Interviewer: What chemical problem does this site on the bacterial flagellar protein FlgN pose?

Designer: Its helices mix greasy side chains with many charged ones, and a small two-helix binder has to accommodate both. All structures and effects of edits here come from computation, with nothing measured.

Interviewer: The target sequence is: MFWGLVVVTLQALLSDLFELLRYELDKYYELLKILYAERDLLVKREIKELEELIKDEESTIQKIQKIEITRDALLTRLATEEGLVDQSLNATTITSLADEPLKSDYQRLFQRVERVKREFEFINDTNKSLLESEQEYASFLVDEVMRIDEPGDTYQDDGHVRSPEGKGMFDHRI

The starting binder is: MILRIRNRIVELLIEDIGYLLDDDPDDDEEAREARRARRREFHALRAELRRAEDEEEARRRRRR

Here is the predicted structure of the unmutated complex.
Amino acid sequence: MFWGLVVVTLQALLSDLFELLRYELDKYYELLKILYAERDLLVKREIKELEELIKDEESTIQKIQKIEITRDALLTRLATEEGLVDQSLNATTITSLADEPLKSDYQRLFQRVERVKREFEFINDTNKSLLESEQEYASFLVDEVMRIDEPGDTYQDDGHVRSPEGKGMFDHRI
Amino acid sequence: MILRIRNRIVELLIEDIGYLLDDDPDDDEEAREARRARRREFHALRAELRRAEDEEEARRRRRR
Repeated sequence: MFWGLVVVTLQALLSDLFELLRYELDKYYELLKILYAERDLLVKREIKELEELIKDEESTIQKIQKIEITRDALLTRLATEEGLVDQSLNATTITSLADEPLKSDYQRLFQRVERVKREFEFINDTNKSLLESEQEYASFLVDEVMRIDEPGDTYQDDGHVRSPEGKGMFDHRI
Repeated sequence: MILRIRNRIVELLIEDIGYLLDDDPDDDEEAREARRARRREFHALRAELRRAEDEEEARRRRRR
């Protein structure tokens, strides 16, 4: 009797997990779009538009984190109920537990997740490199051509600036 | 600075996706400790990001 309920619960749980992962993948695509827009704004040095984009990026990251918390809890529950005392289920194990047609759906979903991961790696590294280049270039120009006395910005070469974690950020004016 | 924190947060998201996709069932104490350390870093970066956003809003209000 309870065995039949466990079997039904397994595929129902896997179906719930699939829908959660689909929703998470949608948020990954949203974040990718934002990260590619970030690249364009970094190349064009559009600082005001970057400030606006940051808000969208933060909002999307928060949504992903909330989904990840729920996903991890669901995976832990699934592992426990299936007697898999391993730490976390991977894509191969999750897919193996699913019956058709859900199994094929999982295969396609994880292929998309893998592709999204590669795109995240590419674009995040690109944006990181662009940001580092922009900071070096801006710092070079400030040091060589004009001195900007803006406390609390980036670390200036001045010798007695306190830690950046000092109380209160410095006020920044135009 | 905010973009650098977000670059690191995205790196942590990539690692989390990698754990999900990883076909290596490495279940030892070092792997568990690494995941706990990553979770602590996640929380610290999120708190730092929220503080930086609050300070940015405060700056904008002073300009107005």

The first candidate has L to Q at position 21 and E to D at 55. Should it bind worse than the start?

Designer: Binder L21, in the first helix, packs against target F110, V113 and E114, while E55, in the second, has no steady contact. Yes, far worse, by prediction, and no reliable pose emerges. Losing the greasy leucine is the likelier cause, though neither edit is isolated.

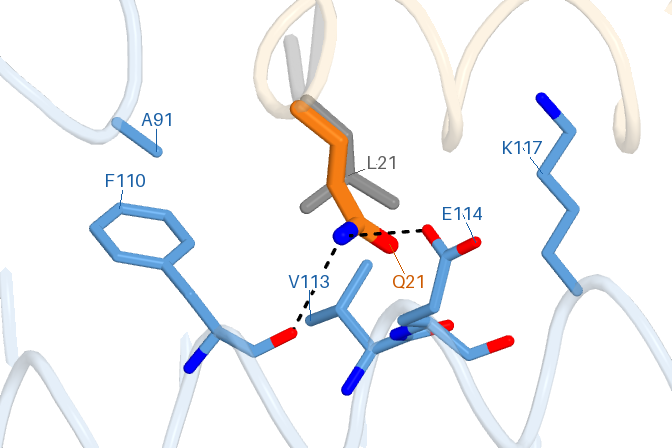
L to Q at 21 near target F110, V113 and E114, with the old side chain gray, the new orange and the target blue. Only one of the repeated predictions is pictured each time, with dashes for its possible hydrogen bonds; only those that persist from model to model count as bonds in the text.

Interviewer: Does binding survive R to D at 6 with L to E at 21?

Designer: Besides L21's patch, this involves binder R6, which touches target I54 and E57 and pairs with E58. No, predicted binding weakens greatly, leaving the pose uncertain. Both edits put acids near target acids, which may repel them.

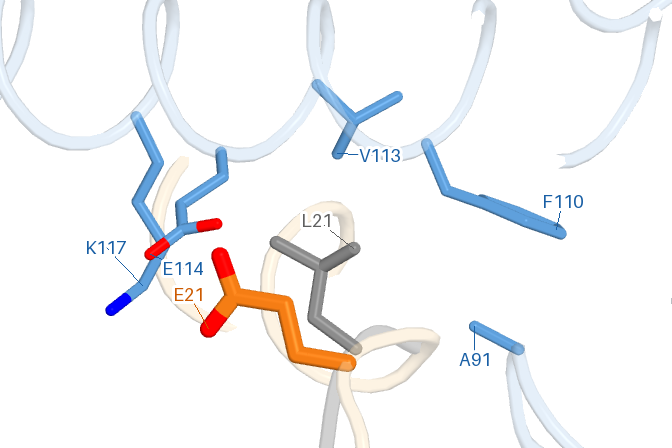
L to E at 21 near target F110, V113 and E114.

Interviewer: How would you classify N to I at 7?

Designer: Binder N7 hydrogen-bonds to target N124 and rests against K128. Predicted binding is essentially unchanged. Isoleucine keeps the backbone bond and the packing, so the side-chain bond seems dispensable.

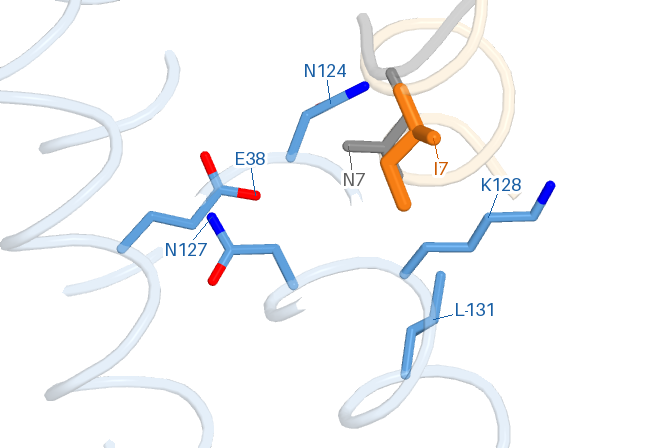
N to I at 7 near target N124 and K128.

Interviewer: Should I to D at 17 with G to D at 18 bind worse?

Designer: Binder I17 nestles against target Y28, K117 and F120, and G18 grazes K117. Yes, it is predicted to be worse, with no dependable pose. Burying a charge beside aromatic rings is probably costly, though either edit could contribute.

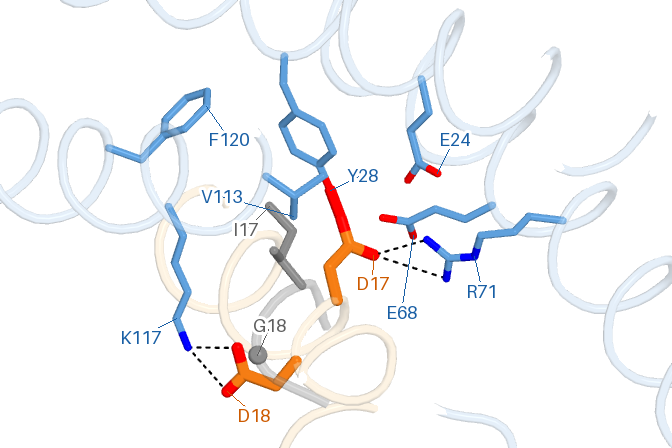
I to D at 17 and G to D at 18 near target Y28, K117 and F120.

Interviewer: Does binding withstand V to F at 10 with E to A at 11?

Designer: Binder V10 sits against target L35 and N124, and E11 forms a salt bridge with K128. No, modelled binding weakens and the placement becomes uncertain. The ring may be too bulky, the bridge may be missed, or both.

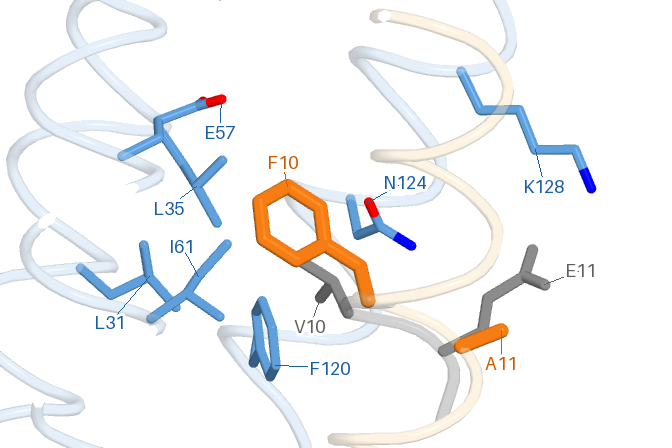
V to F at 10 and E to A at 11 near target L35, N124 and K128.

Interviewer: Does E to T at 53 raise binding, lower it or leave it alone?

Designer: Binder E53, in the second helix, brushes target E58. Predicted binding rises, and this becomes the working design. Threonine just reaches target I54, while binder R6 moves from I54 to L35 and binder R46 gains target I61. Removing an acid beside an acid may let the helices settle better.

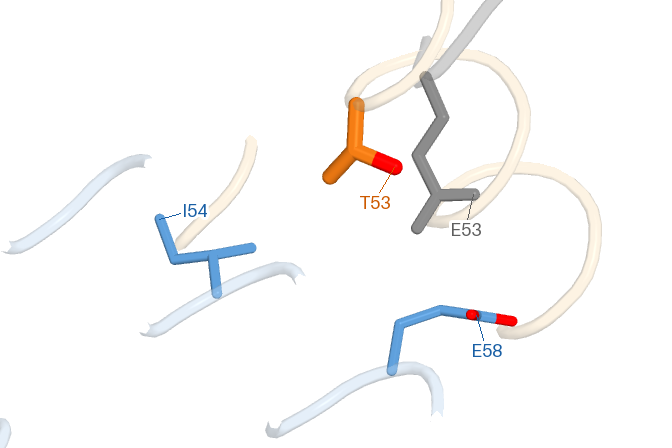
E to T at 53 near target I54 and E58.

Interviewer: Should D to G at 27 bind worse than that?

Designer: Binder D27, in the loop, now has no steady target contact. Yes, the prediction is worse. Glycine has none either, so contacts don't explain it; the loop may become too flexible.

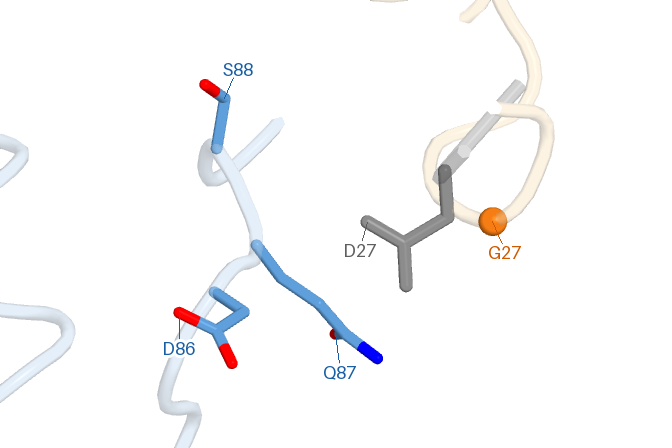
D to G at 27 near target D86, Q87 and S88.

Interviewer: Does binding survive E to D at 11?

Designer: Binder E11 pairs with target K128. Yes, it is predicted to stay intact. Aspartate keeps the bridge and adds a hydrogen bond to target N124, so either acid seems to serve.

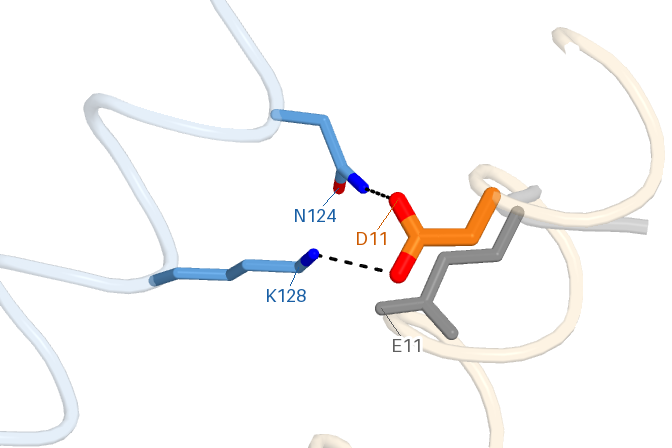
E to D at 11 near target N124 and K128.

Interviewer: What is the effect of L to D at 20 with D to E at 22?

Designer: Binder L20 lies against target F110 and shares a backbone hydrogen bond with A91, while loop residue D22 has a backbone bond with target N90. Predicted binding drops sharply, without a credible pose. Charge against F110 is the likelier culprit, but the edits aren't separated.

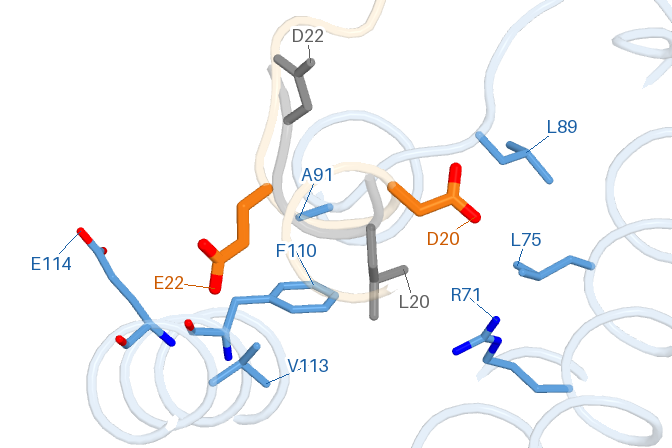
L to D at 20 and D to E at 22 near target A91 and F110.

Interviewer: Should I to Q at 2 bind worse?

Designer: Binder I2 leans on target I54. Yes, it is expected to. Glutamine still reaches I54, but a polar amide probably makes a poorer partner for that hydrocarbon.

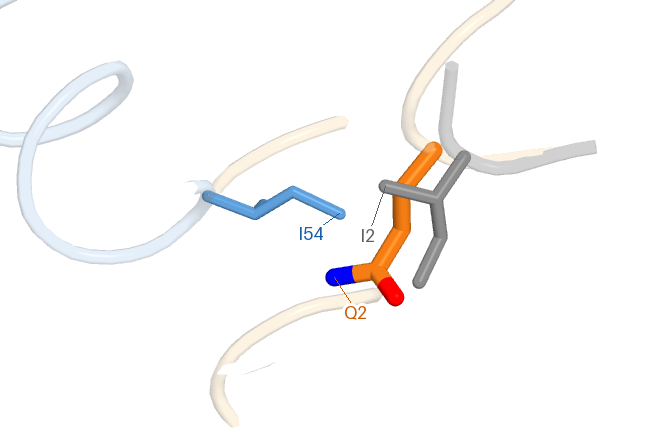
I to Q at 2 near target I54.

Interviewer: Does binding hold with D to E at 23?

Designer: Binder D23, in the loop, hydrogen-bonds to target T92. Yes, in the prediction it holds. Glutamate only skims target N90 and T92, suggesting that bond matters little.

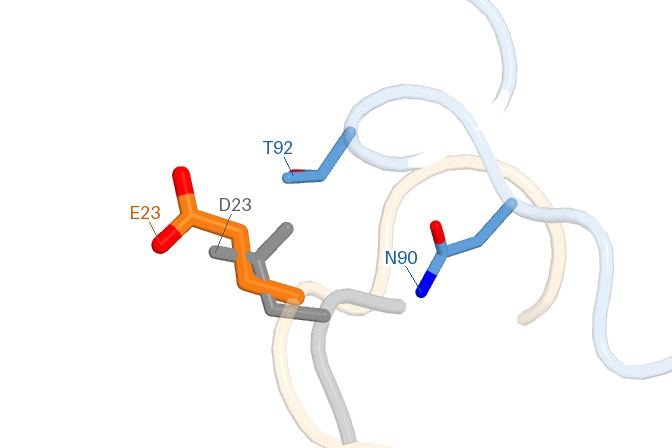
D to E at 23 near target N90 and T92.

Interviewer: How do you classify L to I at 13 with D to G at 22?

Designer: Binder L13 contacts target Y28, I64 and F120, and D22 bonds to N90. Predicted binding increases, so both edits enter the working design. Isoleucine keeps Y28 and I64 but leaves F120, and glycine hardly touches N90. Binder D23 gains a bridge to target K117, and binder D16 meets target E68 and nears E24. The helix may seat better, though this candidate cannot apportion credit.

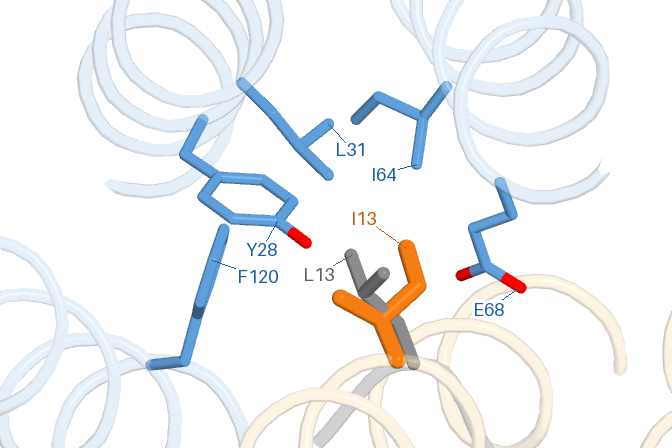
L to I at 13 near target Y28, I64 and F120.

Interviewer: Should R to G at 6 with R to L at 50 bind worse?

Designer: Binder R6 now touches target L35 and bridges to E38 and E57, while R50 bridges to E58. Yes, worse by prediction. Glycine scarcely reaches E57 and leucine has no steady partner, so the lost charge pairing is a plausible cause. Glycine may also loosen the helix.

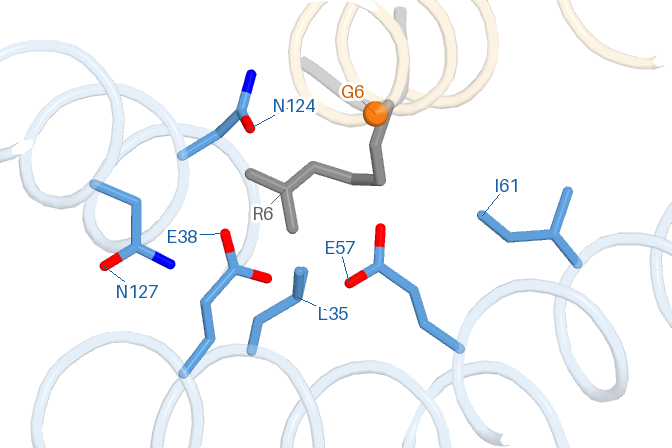
R to G at 6 near target L35, E38 and E57.

Interviewer: Does binding survive I to V at 9 with R to D at 35?

Designer: Binder I9 rests on target I61, and R35, in the second helix, grazes S88. No, computed binding weakens. Valine keeps I61 and aspartate has no steady contact. Binder Y19 and R32 gain target loop contacts, but binder V10 loses target F120 and binder R38 its bridge to target E68. Either edit might shift the fit.

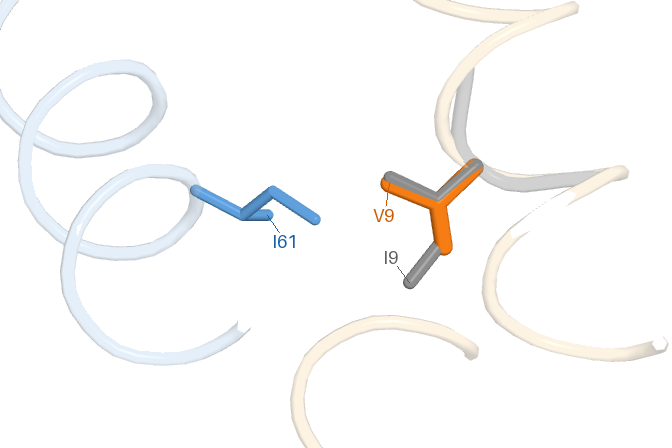
I to V at 9 near target I61.

Interviewer: Which way does E to A at 56 move binding?

Designer: Binder E56 sits near the like charge of target E51. Predicted binding stays about level. Alanine makes no steady contact, so any repulsion it removes was probably minor.

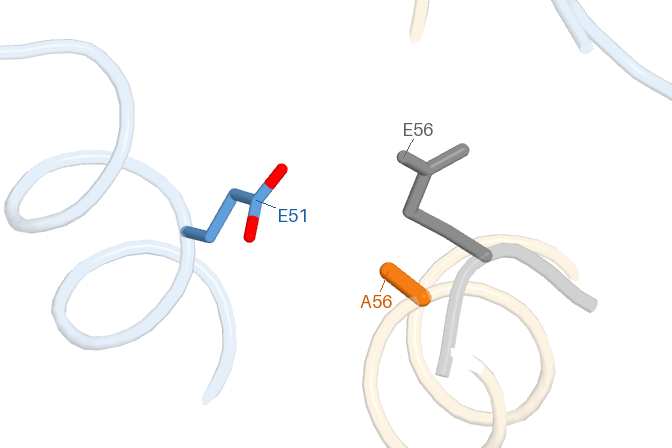
E to A at 56 near target E51.

Interviewer: Should E to A at 56 with G to D at 22 bind worse?

Designer: Binder E56 neighbors target E51, and G22 brushes N90. No, the prediction is about the same. Aspartate restores the N90 bond, and binder D23 trades target K117 for T92. Since alanine alone was neutral, isoleucine at 13 probably supplied the earlier gain.

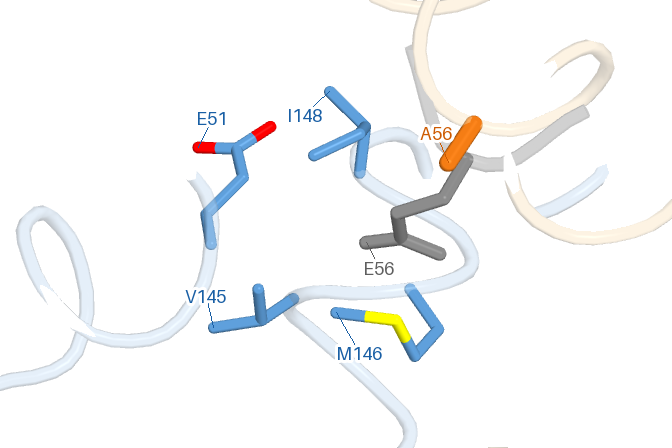
E to A at 56 near target E51.

Interviewer: Does binding withstand I to F at 2 with R to Y at 38?

Designer: Binder I2 touches target I54, and R38, in the second helix, bridges to E68. No, predicted binding falls steeply. Phenylalanine keeps I54, but tyrosine hardly reaches E68, and binder D16 and F42 lose that target residue too. The missing charge, the added bulk, or both may be responsible.

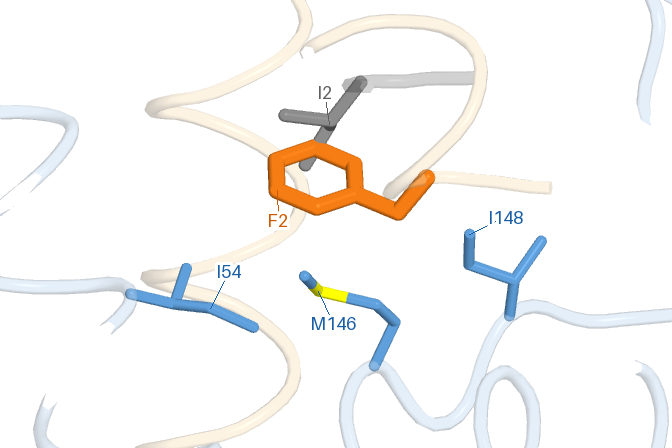
I to F at 2 near target I54.

Interviewer: How would you classify R to L at 38?

Designer: This changes only the arginine bridging to target E68. Predicted binding decreases. Leucine finds no steady partner, and binder D16 again loses E68. Both uncharged replacements suggest that positive charge helps here, perhaps by offsetting the neighboring acids.

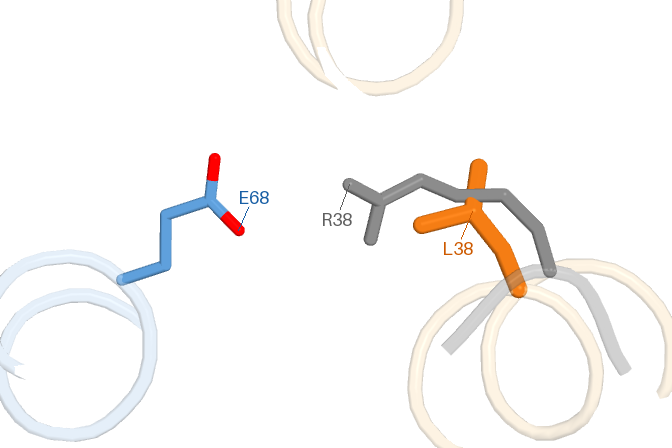
R to L at 38 near target E68.

Interviewer: Should R to Q at 4 bind worse?

Designer: Binder R4 hydrogen-bonds to target Q135. No, it is predicted to be about the same. Glutamine only grazes Q135, so that bond looks optional. Binder R38 also loses its bridge while binder Y19 and D27 gain target loop contacts, a caution against judging by one bridge.

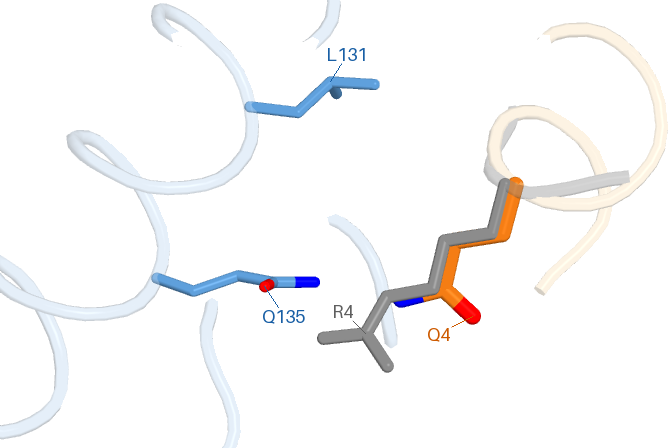
R to Q at 4 near target L131 and Q135.

Interviewer: Which design comes out best overall?

Designer: The one with E to T at 53, L to I at 13 and D to G at 22. It has a confident modelled interface and is predicted to bind far better than the start.

Its sequence is: MILRIRNRIVELIIEDIGYLLGDDPDDDEEAREARRARRREFHALRAELRRATDEEEARRRRRR

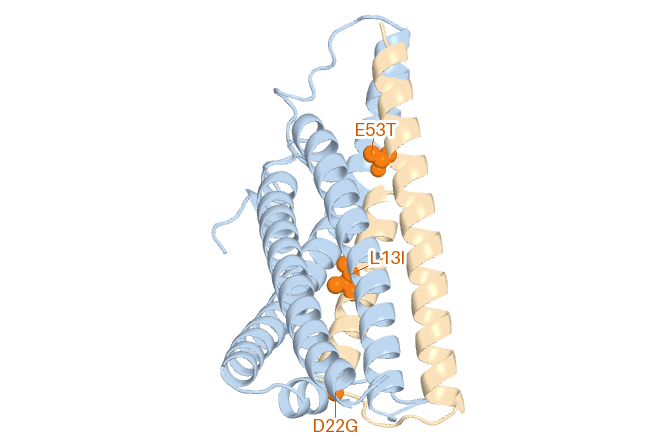
The final complex, with the target pale blue, the binder pale orange and side chains changed from the start as orange spheres.

Interviewer: What does this target want from a binder?

Designer: The predictions favor a greasy stripe along the binder's first helix: I2 and L3 on target I54, I9 on I61, V10 on L35, I13 on Y28 and I64, I14 and I17 on F120, and L20 and L21 on F110. Around it they favor complementary charge: binder arginines at 6, 38, 46 and 50 facing target glutamates, and an acid at 11 facing target K128. Threonine beats glutamate at binder position 53, while 4, 7, 22, 23 and 56 tolerate the changes tried alone or in neutral pairs.

They disfavor polar or charged residues in the stripe, removing the arginines that face acids, glycine at 27, and possibly bulky rings at 2 and 10. Much of that evidence comes from paired edits, so the pattern is firmer than any single position's share.